The target is ribosomal protein S20 from an unclassified Microvirus.

Target sequence: MRNNIKKTKLNSVNKQKITIFVSQKQKQMIQNNNINHKKLIRAKQLVTQVYKQIIQLQLKGLPTNNTLLTKLNNALRLETHYQKYSLIPKY

Starting antibody Fv, numbered sequentially along its heavy (H:) and light (L:) chains, with target residues left unprefixed: VH: EVQLVESGGGLVQPGGSLRLSCAASGYTNNYGRMNWVRQAPGKGLEWMGWIPVTDGTPIYADSVKGRFTFSLDTSKSTAYLQMNSLRAEDTAVYYCARPGKHPVLSYWGQGTLVTVSS VL: DIQMTQSPSSLSASVGDRVTITCKASQNIFKFLAWYQQKPGKAPKALIYSASNLQSGVPYRFSGSGSGTDFTLTISSLQPEDFATYYCQQQLNNPYTFGQGTKVEIK

Structure prediction before any mutation:
């Protein structure tokens, strides 16, 4: 009976250490995902901003320049990248 | 409500000239965004060009450049299409069209038929 | 110039069918694409702007998707009033070219 109690107590302490380690890894994953989520929001805002600039030029009859097209292409690549590494559903 | 009405179509001989009008009514605050689109009988839509809102030069498609001229009379709320040196392949229904607040041609006239035939 | 190629050139379908029309650009036009519906003897009607945005008053059975070079117009449940010719148009640069059209006919 006492040897079984000691063995059960030791297994409980090992399980507690494993649970704490897993919780710390989950916390790190959540923090990394939050950083990627903020970068995704910024990338989406940049895409919207560049689209609006191009549309304003078109409504004024002005040509779209290569600088804006480059900015749009770069913003879309950033959006695609952080969509892949974010927990937010793709829409 | 914005309305566009084309007029001036008809029968003309090859080498002839014709002026089309596109009268705008309702609230319209940007006559310099008028597009011209034509459609030959049984064929698809062909963008011919447009006249921008700014003090920019009208933009023409290659198929009509040099023969056709876009102009505006803002006092009459009217856009014009002057067609010169007409050919049989210019036979089509001619539309004027413009965007609203989105990049799509939201407002269209009913079209006017131009027939170029001997 | 940016060339726009539609597929198919024509199709036959029954009321209630799901209809898919594709439009391919010769170069990247991002999402600068519009869709139009045209019935015989009538002017075209705007359906979709910026590849996927439905024009006001257009039924929700119409939808658009795609970006870059490949675009799709979908009618989820074809209605009798949807028998028409459909055109795409690129909205990125002059000349603002149309696709050749897709005729949707009653089977």
């Amino acid at each position: 009976m006492r040897n079984n109690i000691k063995k059960t107590k030791l297994n409980s302490v090992n399980k507690q250490k494993i649970t704490i380690f897993v919780s710390q890894k989950q916390k790190q994953m959540i923090q990394n995902n939050n950083i990627n989520h903020k970068k995704l929001i910024r990338a989406k805002q940049l895409v919207t901003q560049v689209y609006k600039q191009i549309i304003q030029l078109q409504l004024k009859g002005l040509p779209t320049n290569n600088t804006l097209l480059t900015k749009l292409n770069n913003a879309l690549r950033l959006e695609t990248h952080y969509q892949k590494y974010s927990l937010i559903p793709k829409y | 409500e914005v309305q566009l009405v084309e007029s001036g179509g008809g029968l003309v001989q090859p080498g002839g000239s014709l002026r089309l009008s596109c009268a705008a009514s309702g609230y319209t605050n940007n006559y310099g965004r008028m597009n011209w689109v034509r459609q030959a009988p049984g064929k698809g839509l062909e963008w011919m060009g447009w006249i921008p809102v700014t003090d920019g030069t009208p933009i023409y498609a290659d198929s009509v450049k040099g023969r056709f001229t876009f102009s505006l009379d803002t006092s009459k709320s009217t856009a014009y299409l002057q067609m010169n040196s007409l050919r049989a392949e210019d036979t089509a229904v001619y539309y004027c069209a413009r965007p609203g607040k989105h990049p799509v041609l939201s407002y269209w006239g009913q079209g006017t038929l131009v027939t170029v035939s001997s | 110039d940016i060339q726009m190629t539609q597929s198919p050139s024509s199709l036959s379908a029954s009321v209630g069918d799901r209809v898919t029309i594709t439009c391919k650009a010769s170069q990247n036009i991002f999402k600068f694409l519009a869709w139009y519906q045209q019935k015989p003897g009538k002017a075209p009607k705007a359906l979709i702007y910026s590849a996927s945005n439905l024009q006001s008053g257009v039924p929700y059975r119409f939808s658009g998707s795609g970006s870059g070079t490949d675009f799709t117009l979908t009618i989820s449940s074809l209605q009798p009033e949807d028998f028409a010719t459909y055109y795409c148009q690129q909205q990125l640069n002059n000349p603002y070219t149309f696709g050749q059209g897709t005729k949707v006919e009653i089977k």

All structures and binding changes here are computed by a model, not measured.

## Candidate 1

H:R33G scores about level with the starting design, which remains the reference. Arginine in CDR-H1 rests against L59, whereas glycine makes no steady contact, and L:F32 also loses Q58. These contacts appear to contribute little at this stage.

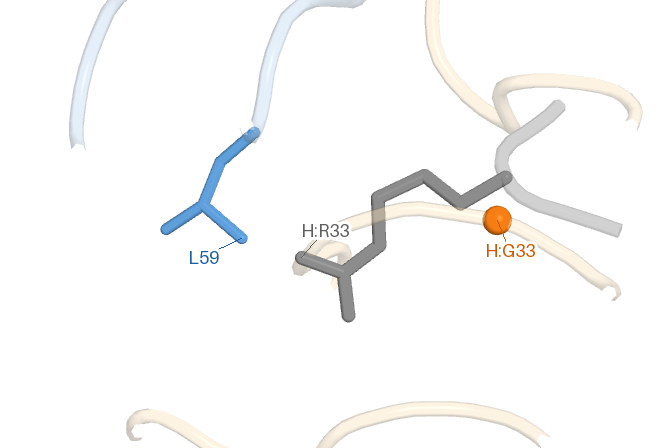
H:R33G near L59, with the old side chain gray, the new one orange and target residues blue. The close-ups each come from a single predicted structure, whose polar contacts are dashed; the description keeps to bonds found in a majority of the models.

## Candidate 2

L:F32S comes out ahead in the prediction and becomes the reference. The CDR-L1 phenylalanine touches Y51, I54 and Q58, while serine keeps only Y51. Nearby, L:N28 gains L76, and L:F30 trades L72 and N73 for V47 and Y51. The benefit may come from this resettling of the loop.

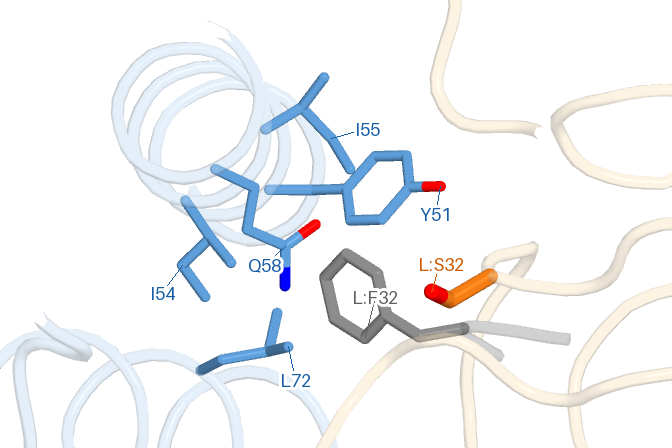
L:F32S among Y51, I54, I55, Q58 and L72.

## Candidate 3

With H:D55E, L:F30L and L:L92F, the design is far less likely to bind, by the model. Previously, L:F30 covers V47, Y51 and L76, L:L92 meets L69 and L72, and H:D55 has no steady partner. The variant cannot be placed reliably. Reshaping two hydrophobic contacts may spoil the fit, but no single mutation can be blamed.

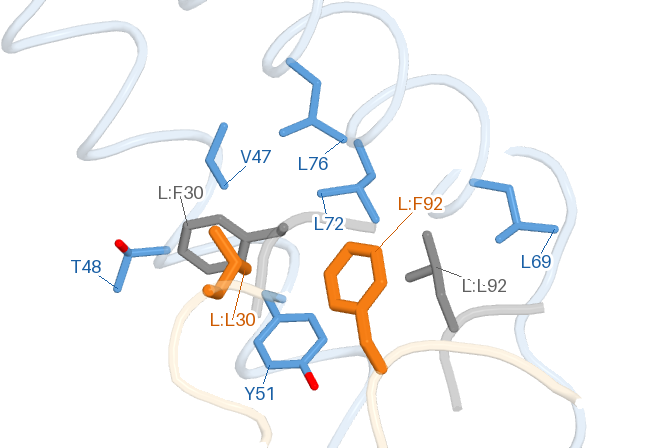
L:F30L and L:L92F with V47, Y51, L69, L72 and L76.

## Candidate 4

L:N28I is far inferior by the score. Asparagine lies against L76, which isoleucine only grazes. That small change hardly explains the drop, but a greasier side chain evidently need not suit a neighboring leucine.

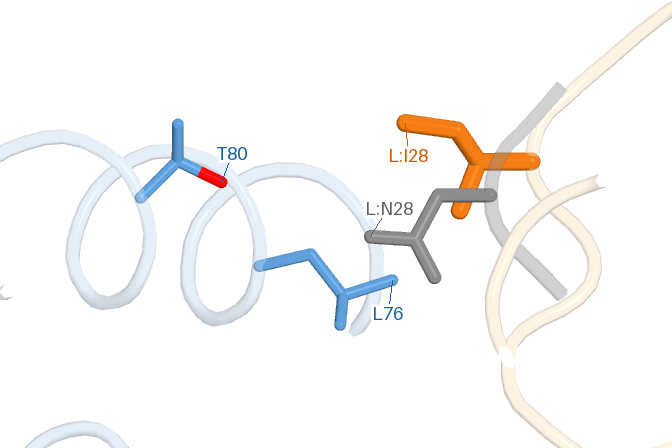
L:N28I beside L76 and T80.

## Candidate 5

L:S50R falls behind in the prediction. The CDR-L2 serine just brushes Y51, whereas arginine presses against it and the pose shifts. H:W50 gains Q58, L:F30 moves from V47 and Y51 to L69 and L72, and L:N28 loses L76. The long side chain seems to make its contact by displacing a more favorable arrangement.

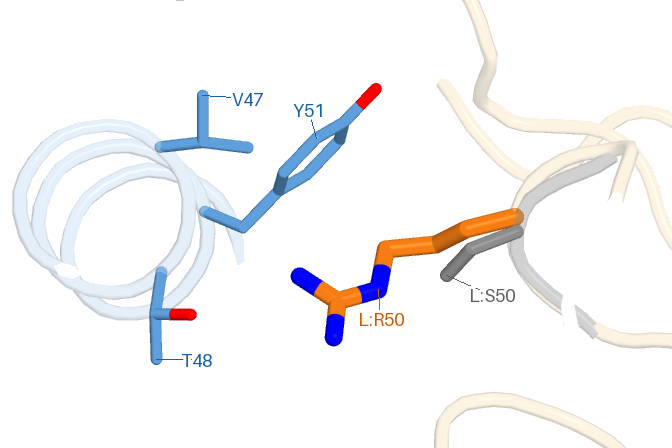
L:S50R near V47, T48 and Y51, with the old binder laid onto the new pose.

## Candidate 6

The pair H:Y31E and L:Q91N is superior by the score and forms the new reference. Tyrosine only skims L59, while glutamate lightly touches both L59 and K60. In CDR-L3, the shorter asparagine retains the backbone hydrogen bond to Q58. Attraction between glutamate and K60 is plausible, though neither mutation is tested alone.

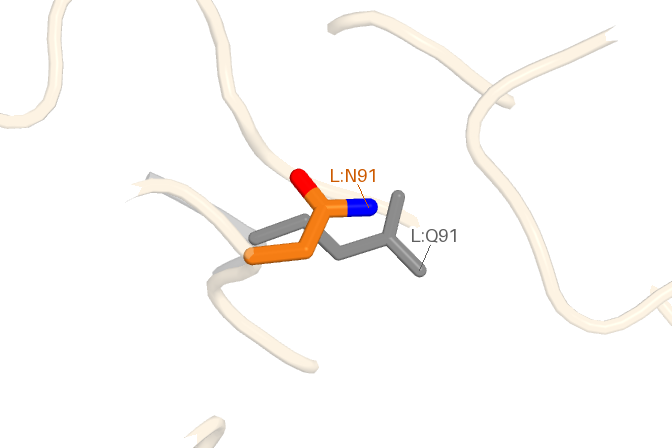
L:Q91N, with no target residue close enough to be drawn.

## Candidate 7

Together, H:R33K, H:G100P and L:S50N come out far behind in the prediction, with no dependable pose. In the reference, H:R33 now touches Q58 and G61 and hydrogen-bonds to the L62 backbone. H:G100 is only marginally in contact with L59, as is L:S50 with Y51 and I55. Lysine may not reproduce arginine's bond, and proline may strain CDR-H3, but the effects cannot be separated.

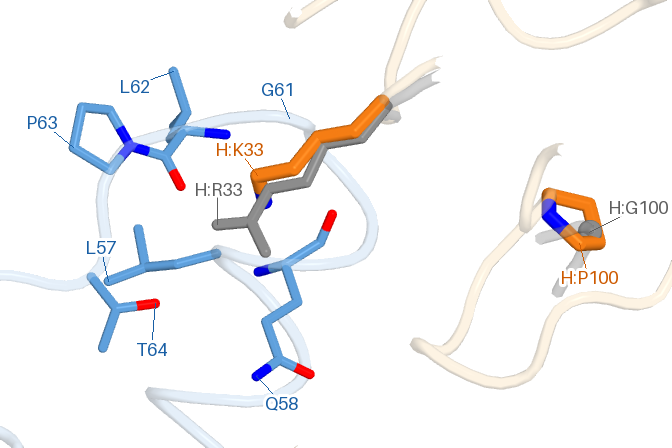
H:R33K and H:G100P near Q58, G61 and L62, with the variant laid onto the earlier pose.

## Candidate 8

H:P99K with H:P103R makes binding much less likely, by the model. The two CDR-H3 prolines sit against L59 and I55, respectively, and their replacements yield no convincing complex. Flexible, positively charged side chains probably suit this hydrophobic patch poorly, especially on a lysine-rich target.

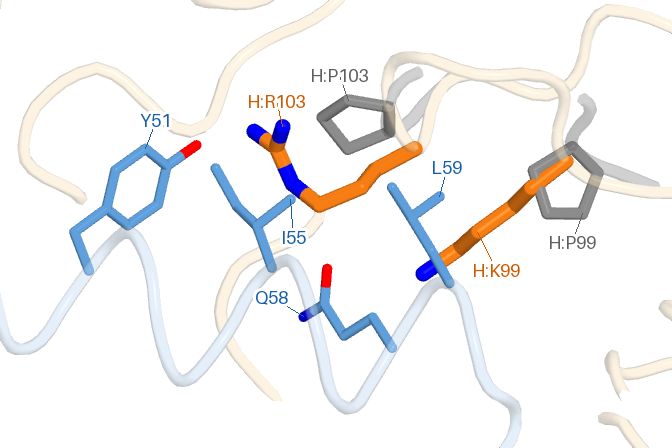
H:P99K and H:P103R by I55, Q58 and L59, with the variant laid onto the earlier pose.

## Candidate 9

Combining H:P52I, L:N28Y and L:S32L gives a far inferior score. Beforehand, H:P52 and L:N28 make glancing contact with G61 and L76, and L:S32 rests on Y51. The variant's placement is too uncertain to reveal new contacts. All three side chains grow, so crowding is one possible cause.

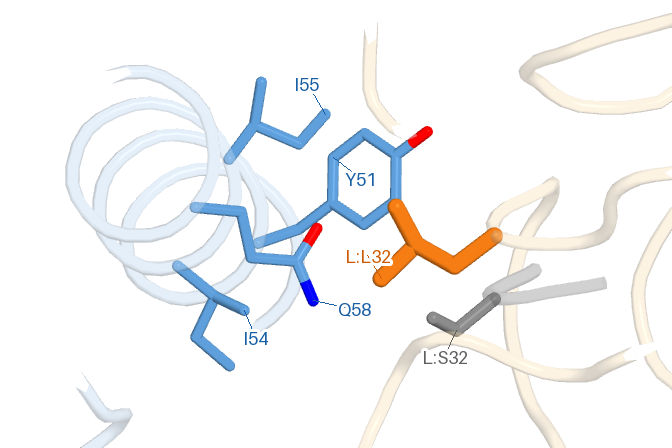
L:S32L with Y51, I54, I55 and Q58.

## Candidate 10

H:P99F, L:F30Y and L:S32F together are more likely to bind, by the model, and all three enter the reference. H:F99 keeps proline's contact with L59 and adds Q58. L:Y30 retains Y51 and L76, exchanges V47 for L72 and N73, and hydrogen-bonds to N73, a bond its new hydroxyl could supply. The restored L:F32 extends from Y51 to I54 and Q58.

Elsewhere, L:K31 now leans on Y51, while H:R33 loses Q58 and L:L92 loses L69 and L72. Broader aromatic coverage may explain the gain. Since removing L:F32 helped earlier, either its value depends on its neighbors or the other mutations outweigh its cost.

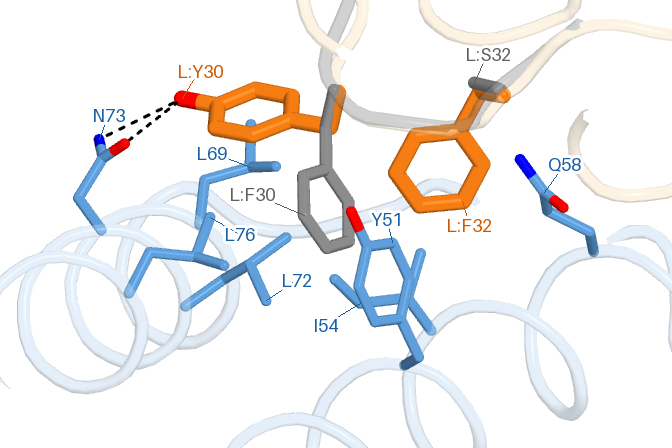
L:F30Y and L:S32F against Y51, I54, Q58, L72, N73 and L76, with the old binder laid onto the new pose.

## Candidate 11

The prediction puts H:N29S, L:K31L and L:Q55H far behind the reference. Positions H:29 and L:55 have no steady contact before or after. Leucine at L:31 touches Y51 and L76 but lacks the backbone hydrogen bond to Y51.

H:G32 loses its backbone bond with K60, H:R33 switches its bond from the L62 backbone to that of Q58, and H:F99 leaves Q58. L:Y30 gains L69 and L:F32 gains I55, but the extra packing apparently cannot offset the disturbed hydrogen bonds.

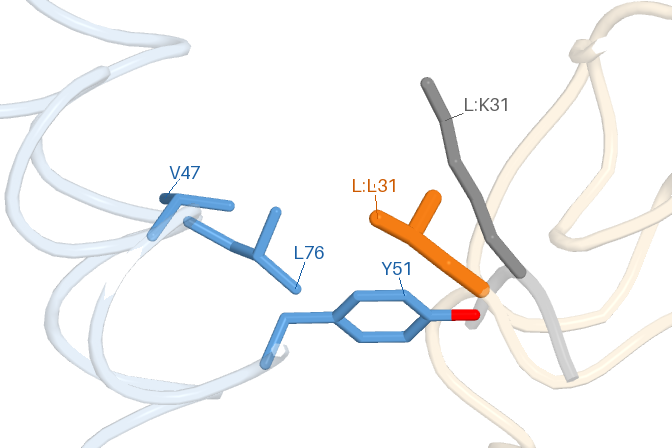
L:K31L near V47, Y51 and L76.

## Candidate 12

A design carrying H:G32P, H:H102Y and L:Y30R is far inferior by the score and has no reliable pose. H:G32 had bonded backbone to backbone with K60, H:H102 had grazed L59, and L:Y30 had covered Y51, L72, N73 and L76. Proline has no backbone NH to donate, and arginine puts a charge on a largely hydrophobic surface. Either could contribute.

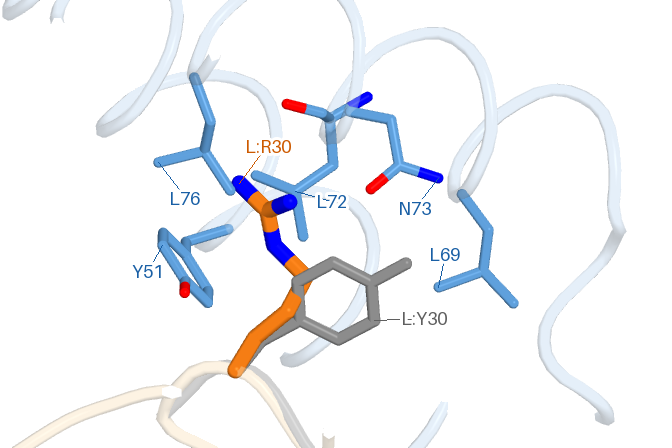
L:Y30R by Y51, L72, N73 and L76, with the variant laid onto the earlier pose.

## Candidate 13

H:G100Y leaves the predicted binding about the same, so the reference stands. Glycine scarcely reaches L59, and tyrosine finds no steady partner. The ring seems to be accommodated without joining the interface.

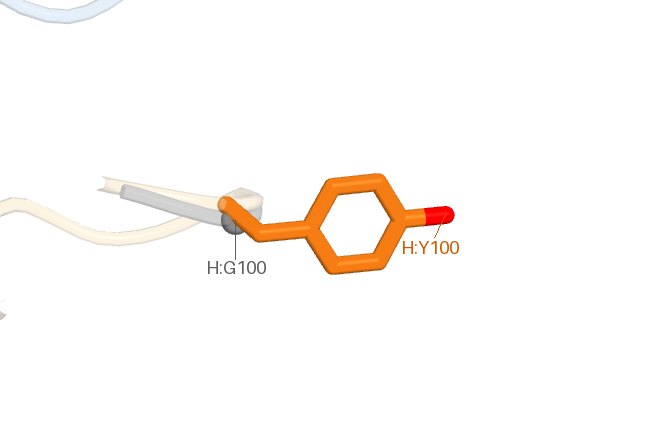
H:G100Y, with no target residue near enough to be drawn.

## Candidate 14

H:S106A plus L:N93T roughly ties with the reference by the score and is not kept. Neither position, in CDR-H3 or CDR-L3, holds a steady contact before or after, which fits the lack of effect.

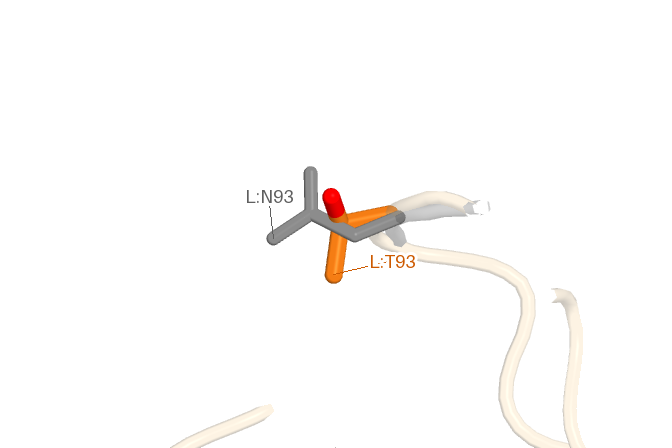
L:N93T, with no target residue within drawing range.

## Candidate 15

H:E31W, H:K101H and L:F32Y leave the design much less likely to bind, by the model, and in a different pose. Position H:31 moves from K60 to Y51, I54, I55, L69 and L72. Position H:101 goes from brushing L59 to lying on Y51, K52 and I55. Position L:32 abandons Y51, I54 and Q58 for I41 and K44. Tryptophan may compete for the hydrophobic face that CDR-L1 occupied, though its role is not isolated.

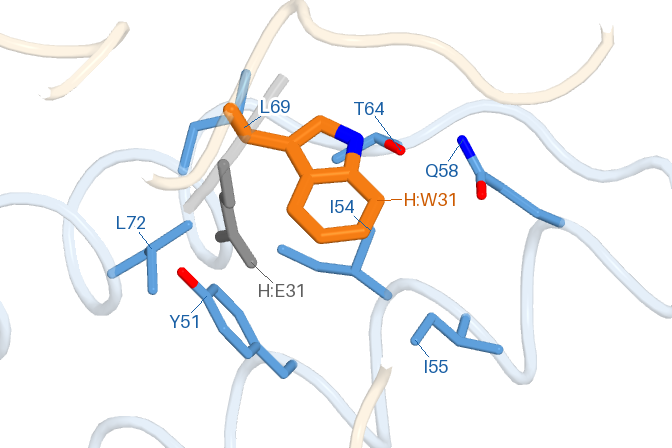
H:E31W among Y51, I54, I55, L69 and L72, with the old binder laid onto the new pose.

## Candidate 16

H:P58A with L:N93T comes out about even in the prediction, and the reference is unchanged. Neither the CDR-H2 position nor L:93 engages the target steadily in either form, so both appear to tolerate these modest substitutions.

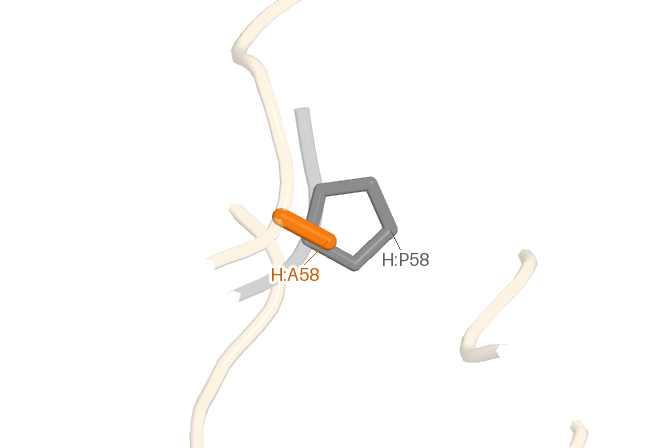
H:P58A, with no target residue close enough to appear.

## Candidate 17

H:T54G and L:K31L land far behind in the prediction. Position H:54 has no steady contact either way. Leucine at L:31 still touches Y51, but the backbone hydrogen bond again disappears. L:S50 gains packing and a hydrogen bond with Y51, while L:Y30 loses Y51 and its bond to N73, and H:F99 loses Q58. The repeated pattern suggests that lysine helps position CDR-L1, although L:K31L never appears alone.

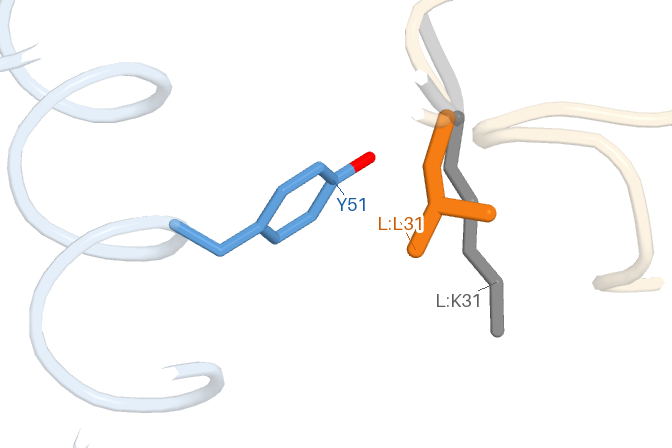
L:K31L beside Y51.

## The final design

Candidate 10 is the best overall, far superior to the start by the score, with a moderately confident predicted interface. It carries H:Y31E, H:P99F, L:F30Y and L:Q91N, with L:32 back at its original phenylalanine.

Final sequence: VH: EVQLVESGGGLVQPGGSLRLSCAASGYTNNEGRMNWVRQAPGKGLEWMGWIPVTDGTPIYADSVKGRFTFSLDTSKSTAYLQMNSLRAEDTAVYYCARFGKHPVLSYWGQGTLVTVSS VL: DIQMTQSPSSLSASVGDRVTITCKASQNIYKFLAWYQQKPGKAPKALIYSASNLQSGVPYRFSGSGSGTDFTLTISSLQPEDFATYYCQQNLNNPYTFGQGTKVEIK

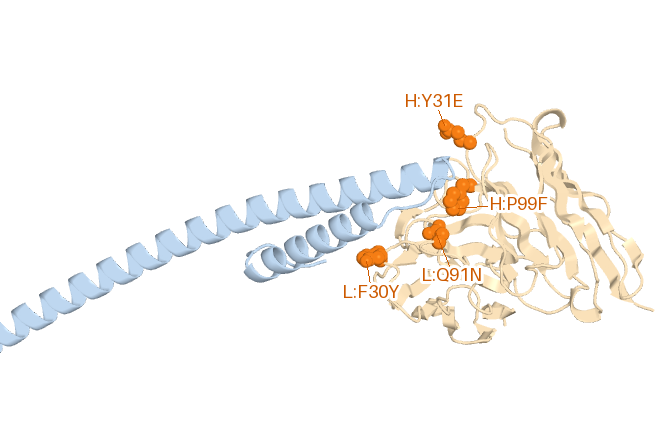
The final complex, with the target pale blue, the binder pale orange and side chains that differ from the start as orange spheres.

## What the target wants

The predictions favor aromatic and nonpolar side chains over the target's helices. L:Y30 spans Y51, L72, N73 and L76 and hydrogen-bonds to N73, H:F99 covers Q58 and L59, and H:P103 meets I55. L:F32 lies on Y51, I54 and Q58, although serine is preferred there in the starting context.

Around these, the favored design keeps backbone hydrogen bonds from L:K31 to Y51, L:N91 to Q58 and H:G32 to K60, plus the bond from H:R33 to the L62 backbone. It also places acidic H:E31 against K60.

The model argues against L:N28I and L:S50R, each tested alone. With less certainty, because they come in combinations, it disfavors positive charge at H:99, H:103 or L:30, leucine at L:30 or L:31, proline at H:32 and tryptophan at H:31. Added contacts are not enough in these predictions when they displace the existing pose or its hydrogen bonds.